Target, the sporulation protein YabP from Eubacteriales (possibly a single domain of it): MGFLEKLIRKKAPNGATAKRSRAMELHGQAIKYVTERVDENDNVVGRGGSISVRNGELLLFSSDKILLRADIASLDASYLLSGDGVVLTAPNLEEEGKERRYVAYFVYYRK

Starting antibody Fv: VH: EVQLVESGGGLVQPGGSLRLSCAASEFNLKHHDVSWVRQAPGKGLEWVSVISYKGSTIYADSVKGRFTISRDNSKNTLYLQMNSLRAEDTGVYYCARDVNMMPLYWGQGTLVTVSS VL: DIQMTQSPSSLSASVGDRVTITCQASQDVKDYLNWYQQKPGKAPKLLIFDAKSLRTGVPSRFSASGSGTDFTFTISSLQPEDIATYYCHQSQSLRNTFGQGTRLEIK

A model of the two together, with the target as the first chain:
Amino acid sequence: MGFLEKLIRKKAPNGATAKRSRAMELHGQAIKYVTERVDENDNVVGRGGSISVRNGELLLFSSDKILLRADIASLDASYLLSGDGVVLTAPNLEEEGKERRYVAYFVYYRK
Amino acid sequence: EVQLVESGGGLVQPGGSLRLSCAASEFNLKHHDVSWVRQAPGKGLEWVSVISYKGSTIYADSVKGRFTISRDNSKNTLYLQMNSLRAEDTGVYYCARDVNMMPLYWGQGTLVTVSS
Amino acid sequence: DIQMTQSPSSLSASVGDRVTITCQASQDVKDYLNWYQQKPGKAPKLLIFDAKSLRTGVPSRFSASGSGTDFTFTISSLQPEDIATYYCHQSQSLRNTFGQGTRLEIK
Repeated sequence: MGFLEKLIRKKAPNGATAKRSRAMELHGQAIKYVTERVDENDNVVGRGGSISVRNGELLLFSSDKILLRADIASLDASYLLSGDGVVLTAPNLEEEGKERRYVAYFVYYRK
Repeated sequence: EVQLVESGGGLVQPGGSLRLSCAASEFNLKHHDVSWVRQAPGKGLEWVSVISYKGSTIYADSVKGRFTISRDNSKNTLYLQMNSLRAEDTGVYYCARDVNMMPLYWGQGTLVTVSS
Repeated sequence: DIQMTQSPSSLSASVGDRVTITCQASQDVKDYLNWYQQKPGKAPKLLIFDAKSLRTGVPSRFSASGSGTDFTFTISSLQPEDIATYYCHQSQSLRNTFGQGTRLEIK
């Protein structure tokens, strides 16, 4: 179990309707920065941006690019315990389905 | 970066045909929705057609039955076959990679002129 | 199809002015309303998506708001490089549509 799993407040939902509902909570969320854990280090891979959800897909825009494009059915979205971010795990359609795990930190976090 | 380059525009008589090409680089067409958007001289943007990454196609009513969108994934190229061309089809034709049904990455366009 | 009507069709303003463009959809498009900028001889560029989200790299003088059928696009302090035609665009439906455009000129 990695460091990030210890910080997750809510586990991602499993059902298709629940996954869609979780993804829609993220729609329009402004992003401060995005990190990816490589070995023991958290690397910043994007700054700024936002999340857009539509037509069964979630997009993570950051650093003027689509950092992640994920089919919601294959997406695991788990909020951080702090409420200041979300862990997104999915095959990245931008990278031919390469599995990606990103932490997207909110400009403002859950109340 | 993502690049899209249109070609195949030109002068054609009414009733004629043209095939436009859009060569994509820095991404694989097979994983993305791609579309055509046109613009008549001095006029606004008009969406023409989209092909989804799953192969589904949708057309604007103004071109349905006359235009066919397709792609060749082995050549990473999008096509628009335009038949039964009319004067109102005159314009610059852009190909685009769509994200959430929004044309996001655009080519430079190719001019199609339909004139006697 | 969902029709998008922009106002005004054209306008002239001075450098430093606040510029406002409105867009009305014929049906509810929720927040799936986008704003494009097209400079002469160039392809359009997406500036704002999902009603209010600025694309990374877009200057902060650009902003937008609205939901449903009524939307507003604002340039807080017009700059010379903002000469362009601006389009609203709905992506609520698969048959996505553009407004007729607003041509912006500097006095």

The site is mostly a β-sheet surface. Target L59, F61 and I66 form a hydrophobic patch, with S52, R54, E57, R69 and D71 on the same strands, and loops add H27, N55, D64, L93, E94 and E96. In the starting design, CDR-H3 lay across the sheet and CDR-H1 met target R69 and E96, while the light chain covered target H27, S52, F61 and D64.

All structures and binding changes here come from a computer model's assessment of each variant, and none was measured. Numbering runs sequentially along each chain, and antibody residues are labelled heavy or light.

## Mutant 1: heavy N100L

Heavy N100L sharply decreased predicted affinity. This CDR-H3 asparagine had hydrogen-bonded to target S52 and rested against target R54 and L59. Leucine is similar in size but cannot make that side-chain bond, which may have mattered, although the mutant gave no reliable pose to inspect.

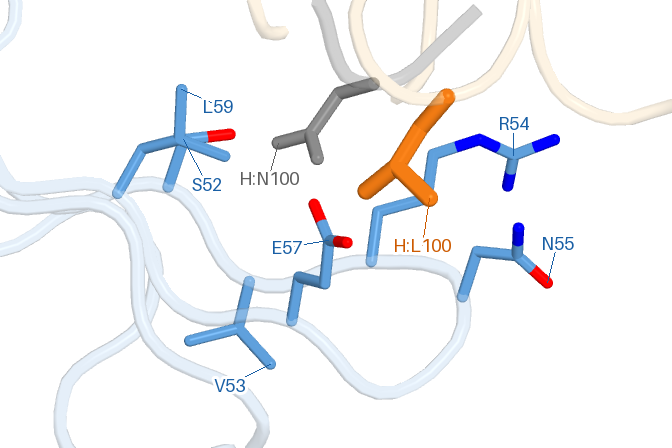
Heavy N100L overlaid on the earlier pose near target S52, R54 and L59, with the old side chain gray, the new one orange and target residues blue. These views use one predicted model apiece and draw its polar contacts as dashes; some don't hold up in repeat predictions, and the text doesn't count them.

## Mutant 2: light S91L

Light S91L was predicted to be strongly deleterious. The CDR-L3 serine had only grazed target R54, and the leucine version could not be placed with confidence. A purely hydrophobic group may be a poor neighbor for that arginine.

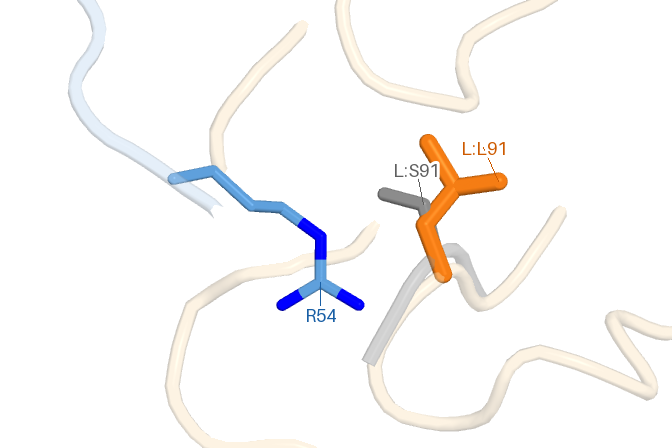
Light S91L overlaid on the earlier pose beside target R54.

## Mutant 3: light S91F

Light S91F was also a far poorer predicted binder than the start. No dependable complex emerged, so a second nonpolar replacement had failed to substitute for the small hydroxyl near target R54. The starting design remained the best so far.

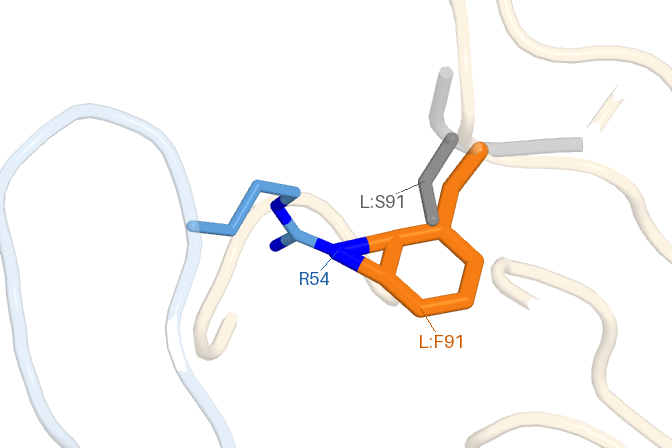
Light S91F beside target R54.

## Mutant 4: heavy H31Y

Heavy H31Y increased predicted affinity and became the best design so far. Like the histidine, this CDR-H1 tyrosine lay against target E96 and hydrogen-bonded through its backbone to target R69. The larger ring may cover the loop better, but the unchanged contacts do not explain the gain.

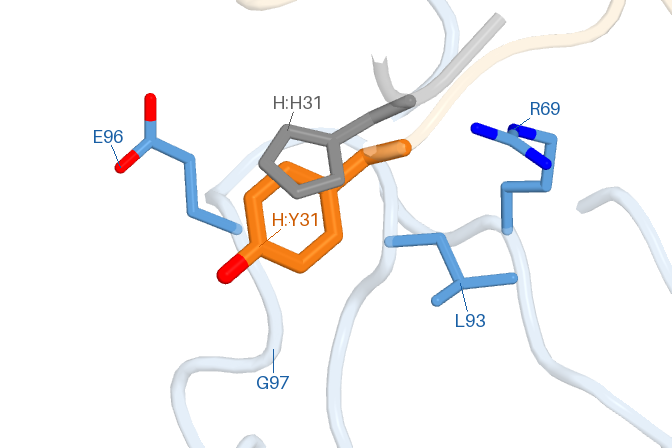
Heavy H31Y with target R69, L93, E96 and G97.

## Mutant 5: heavy N100L

With heavy Y31 in place, heavy N100L was again expected to be a much weaker binder. This time there was a usable pose. Leucine kept the backbone hydrogen bond to target R54 and the packing on R54 and L59, and added contact with target S52 and E57. Burying those polar groups against a hydrocarbon may have been costly in this setting.

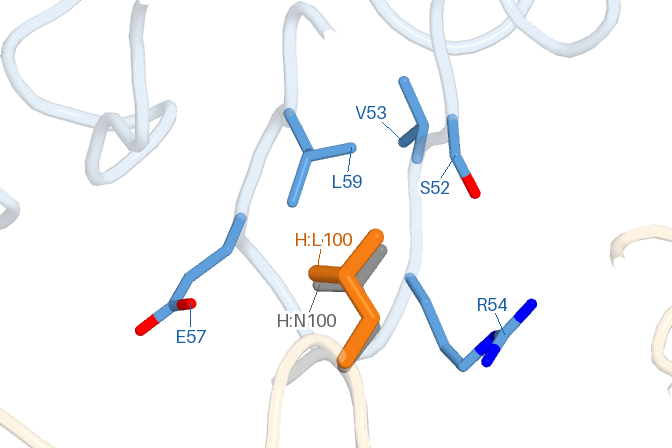
Heavy N100L among target S52, R54, E57 and L59.

## Mutant 6: heavy H32N + heavy N100L

Heavy H32N + heavy N100L brought a large decrease in predicted affinity. The CDR-H1 histidine had hydrogen-bonded to target R69 and leaned on target E94, while heavy N100 sat against target R54 and L59. The double mutant's pose was uncertain, and since the leucine alone already did badly here, the effect of H32N cannot be separated out.

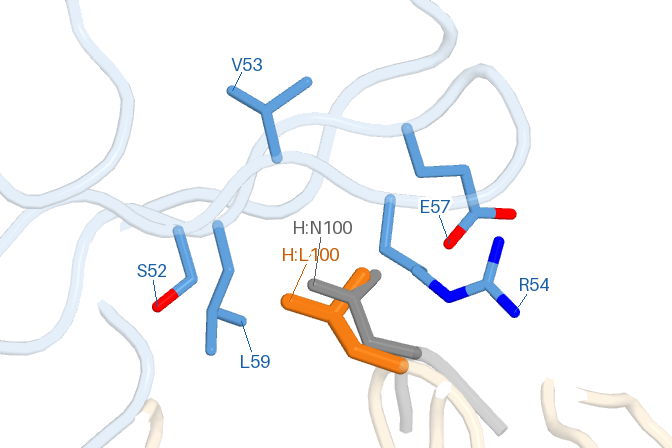
Heavy N100L in the double mutant, with target S52, R54, E57 and L59.

## Mutant 7: heavy M102R

Heavy M102R was a poorer predicted binder. The CDR-H3 methionine had packed against target R54, whereas arginine only skimmed target S52, L59 and F61. Light T56 and Q92 gained hydrogen bonds to target D64 and R54, but light S91 lost its bond to R54. A positive charge between an arginine and a hydrophobic patch probably found little to stabilize it.

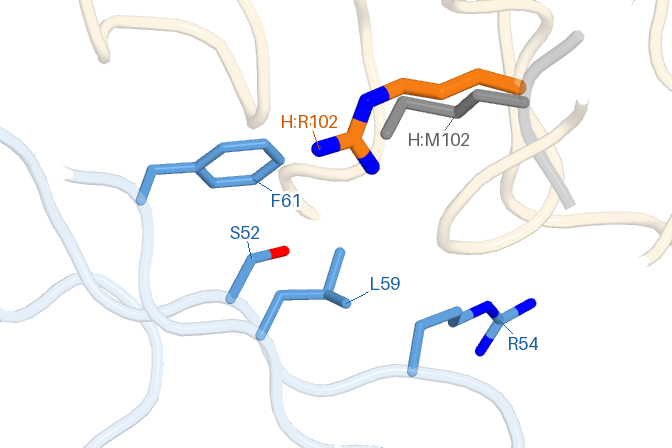
Heavy M102R near target S52, R54, L59 and F61.

## Mutant 8: light S91R

Light S91R was predicted to be beneficial and joined heavy H31Y in the best design so far. Serine had by now been modelled with a hydrogen bond to target R54. Arginine packed along R54, bonded to it through its own backbone and reached target S52 with another hydrogen bond. Heavy N100 and light Q92 also gained bonds to R54, and heavy M102 met target F61, though heavy M101 left target N55.

The new bonds apparently outweighed having two positive charges close together. Arginine offers length and a polar tip, which the leucine and phenylalanine tried on the starting design lacked.

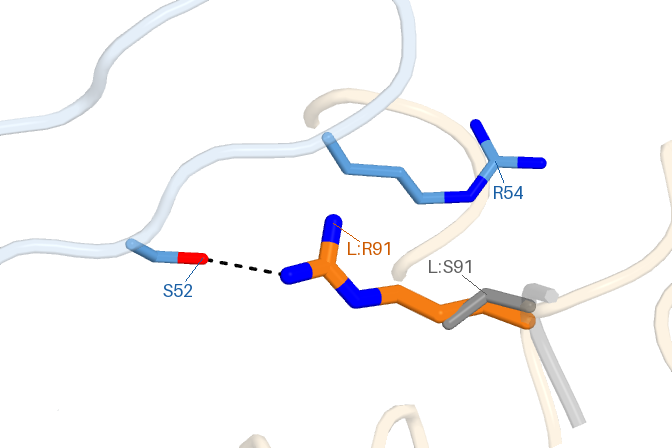
Light S91R with target S52 and R54.

## Mutant 9: heavy M102R

Predicted affinity decreased steeply when heavy M102R was added to this background. Methionine now rested on target F61, a natural partner for a flexible nonpolar side chain. With arginine, the model found no convincing binding mode.

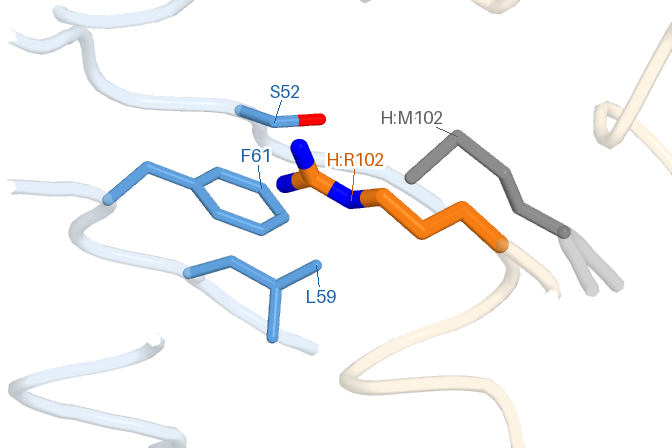
Heavy M102R overlaid on the earlier pose near target S52, L59 and F61.

## Mutant 10: light F49L

Light F49L was predicted to be neutral and was not kept. This framework phenylalanine had touched target S52 and F61, and leucine retained only F61. Heavy L104 picked up contact with F61 and heavy M101 with target N55, while heavy N100 lost a hydrogen bond to target R54. Hydrophobic cover seemed to be enough here, even without a ring.

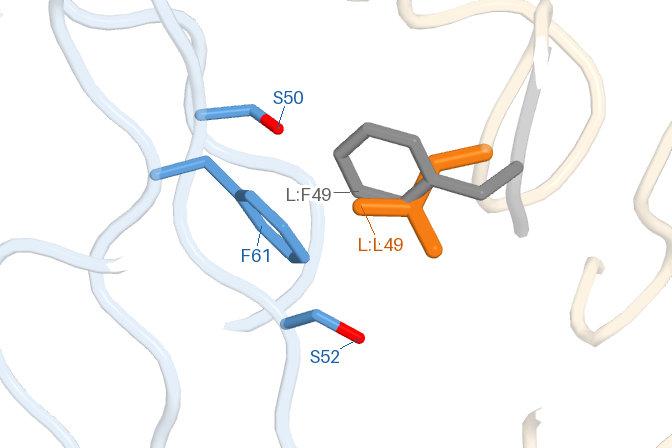
Light F49L with target S50, S52 and F61.

## Mutant 11: heavy H32D

Heavy H32D was expected to be a far weaker binder. Aspartate might look like a good partner for target R69, but the histidine bonded to R69 while also packing on target E94. A short acid could be repelled by that glutamate, though the pose was too uncertain to confirm this.

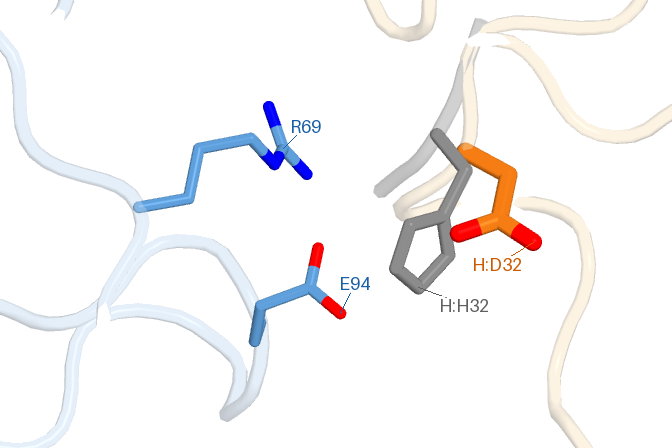
Heavy H32D overlaid on the earlier pose with target R69 and E94.

## Mutant 12: heavy N28K

Heavy N28K left predicted affinity essentially unchanged and was dropped. The CDR-H1 asparagine had only brushed target E96 in the best design so far, whereas lysine packed against it and formed a salt bridge. Meanwhile, heavy N100 traded a hydrogen bond to target R54 for one to N55. Salt bridges at an interface's edge often add little because water competes for both charges.

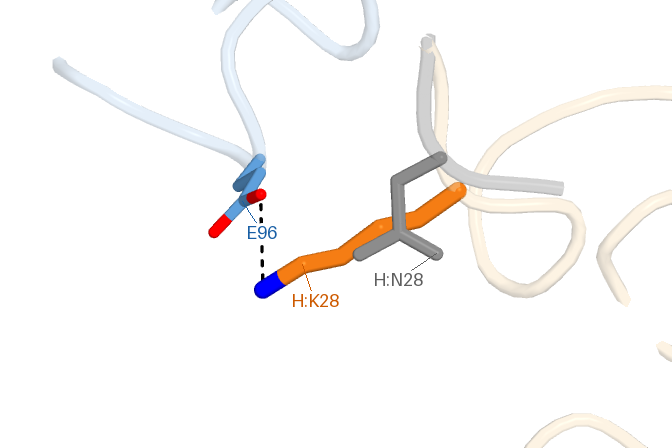
Heavy N28K beside target E96.

## Mutant 13: heavy H32D + light Y32W

Heavy H32D + light Y32W was predicted to be highly deleterious, and no trustworthy pose resulted. Besides losing the histidine at target R69 and E94, it replaced a CDR-L1 tyrosine that packed on target H27 and R54 and hydrogen-bonded to the backbone of target V53. Tryptophan lacks the tyrosine's hydroxyl, but H32D alone had been very damaging, so this says little about Y32W.

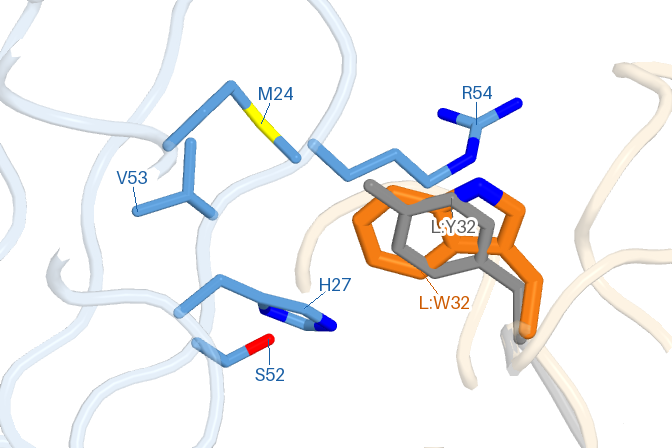
Light Y32W overlaid on the earlier pose with target H27, V53 and R54.

## Mutant 14: heavy Y53R + heavy N100L

Heavy Y53R + heavy N100L increased predicted affinity, and both substitutions were carried forward. The CDR-H2 tyrosine had made only glancing contact with target E57, R69 and L93. Arginine formed salt bridges to target E57 and D71 and packed on L93, despite lying near the positive R69.

Leucine gave up the asparagine's hydrogen bonds to target R54 but settled against target S52, V53, R54, E57, L58, L59 and R69. Heavy K54 gained a salt bridge to target D71, heavy Y31 a bond to the backbone of target E96, and heavy M101 contact with target N55. Heavy M102 and L104 lost their packing on target F61 and I66.

Perhaps giving target E57 a charged partner made a neighboring leucine acceptable. However, Y53R was never tried alone, and light R91 was absent from the earlier leucine mutants, so neither substitution can be given the credit.

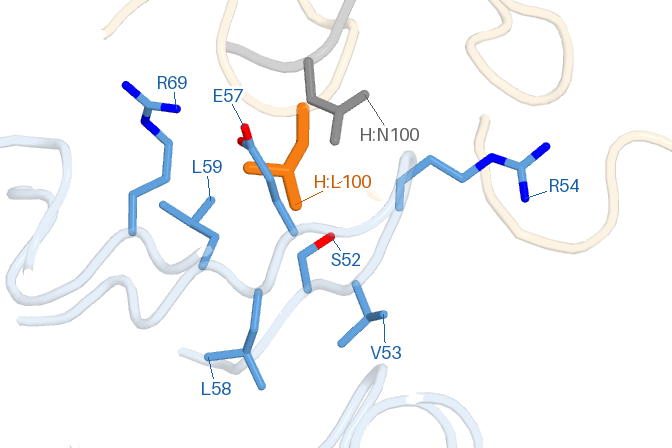
Heavy N100L in the double mutant, among target S52, R54, E57, L59 and R69.

## Mutant 15: heavy M102R

Heavy M102R once more gave a far poorer predicted binder, with no reliable pose. The methionine now had just marginal contact with target L59, so lost packing hardly explains the result. More likely, this spot next to the hydrophobic patch accommodates arginine badly.

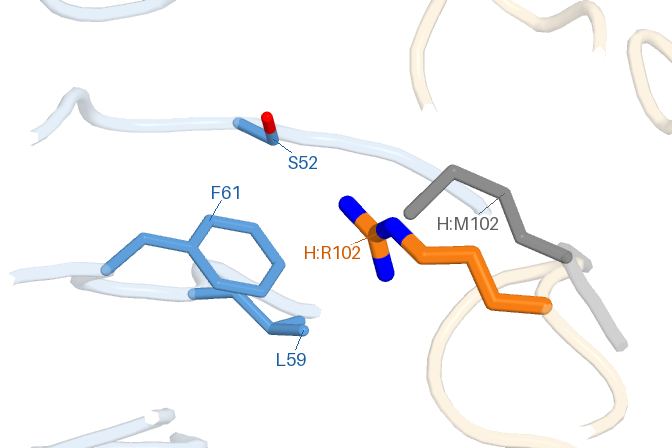
Heavy M102R near target S52, L59 and F61.

## Mutant 16: heavy D33Y

Heavy D33Y greatly decreased predicted affinity. The CDR-H1 aspartate had just grazed target N55, and tyrosine did no more with target E57. The losses lay elsewhere: heavy H32 came off target E94, heavy L100 came off target L58, and heavy K54 lost its salt bridge to target D71. The bulky ring may have displaced the surrounding loops.

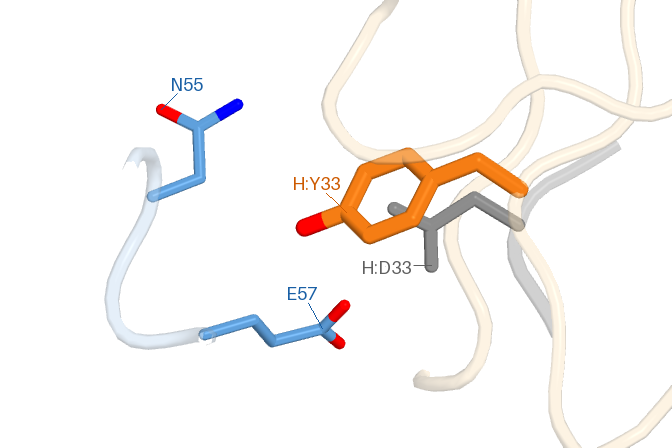
Heavy D33Y near target N55 and E57.

## Mutant 17: heavy N28R + light F49W

Heavy N28R + light F49W was predicted to be neutral, and neither substitution was retained. Arginine, like the asparagine, hardly engaged target E96. Tryptophan spread from target F61 onto S52 and L59 with no net benefit for the pair. This fits the earlier tolerance at both positions, although opposing effects could have cancelled.

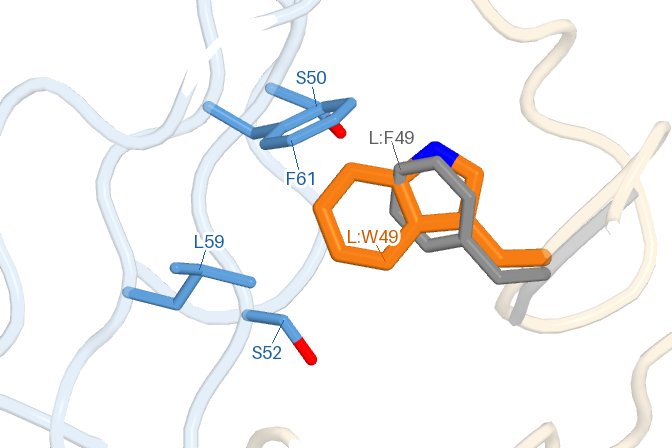
Light F49W with target S50, S52, L59 and F61.

## Mutant 18: light S53T

Light S53T was expected to be a stronger binder and was kept. Both serine and threonine at this CDR-L2 position made only slight contact with target S50, so the contacts offer no explanation. The added methyl group might steady the loop, but that is a guess.

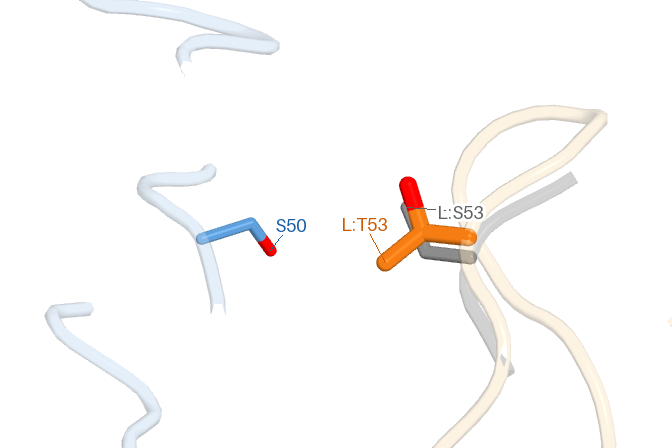
Light S53T beside target S50.

## What the predictions favor

The best design overall combined heavy H31Y + Y53R + N100L with light S53T + S91R. It was a far better predicted binder than the start, with a confidently modelled interface.

Final sequence: VH: EVQLVESGGGLVQPGGSLRLSCAASEFNLKYHDVSWVRQAPGKGLEWVSVISRKGSTIYADSVKGRFTISRDNSKNTLYLQMNSLRAEDTGVYYCARDVLMMPLYWGQGTLVTVSS VL: DIQMTQSPSSLSASVGDRVTITCQASQDVKDYLNWYQQKPGKAPKLLIFDAKTLRTGVPSRFSASGSGTDFTFTISSLQPEDIATYYCHQRQSLRNTFGQGTRLEIK

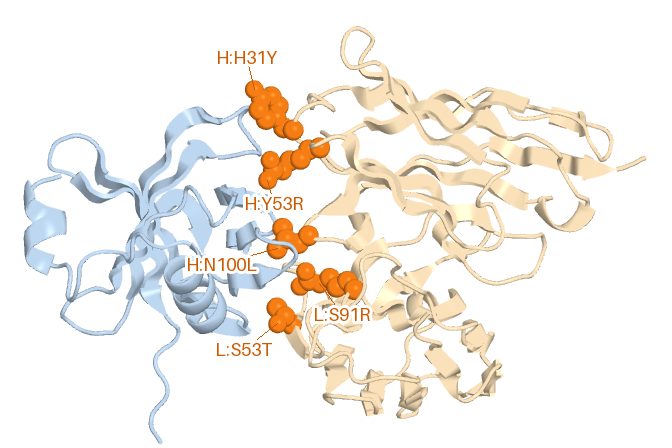
The final complex, with the target pale blue, the antibody pale orange and the side chains that differ from the start as orange spheres.

The predictions favor a hydrophobic center, with heavy V99 on target L59 and I66 and light F49 on target F61, where leucine served about as well. Leucine at heavy 100 was favored only alongside heavy R53, which paired with target E57 and D71, and light R91. Without them, asparagine did much better.

Around that center, the modelled interface relies on well-placed polar groups. Light 91 favored a long hydrogen-bond donor reaching target S52, which light D50 also bonded. Light D31 and Y32 held target H27, and light Y32 and Q92 engaged target R54. On the other side, tyrosine at heavy 31 and histidine at heavy 32 suited target R69 and the L93 to E96 loop. Heavy R97 and light R55 supplied salt bridges to target E94 and D64, although neither was varied. Threonine was preferred to serine at light 53 for unclear reasons.

The predictions argue against arginine at heavy 102, aspartate at heavy 32, tyrosine at heavy 33, and leucine or phenylalanine at light 91. Adding positive charge at heavy 28 brought no expected gain.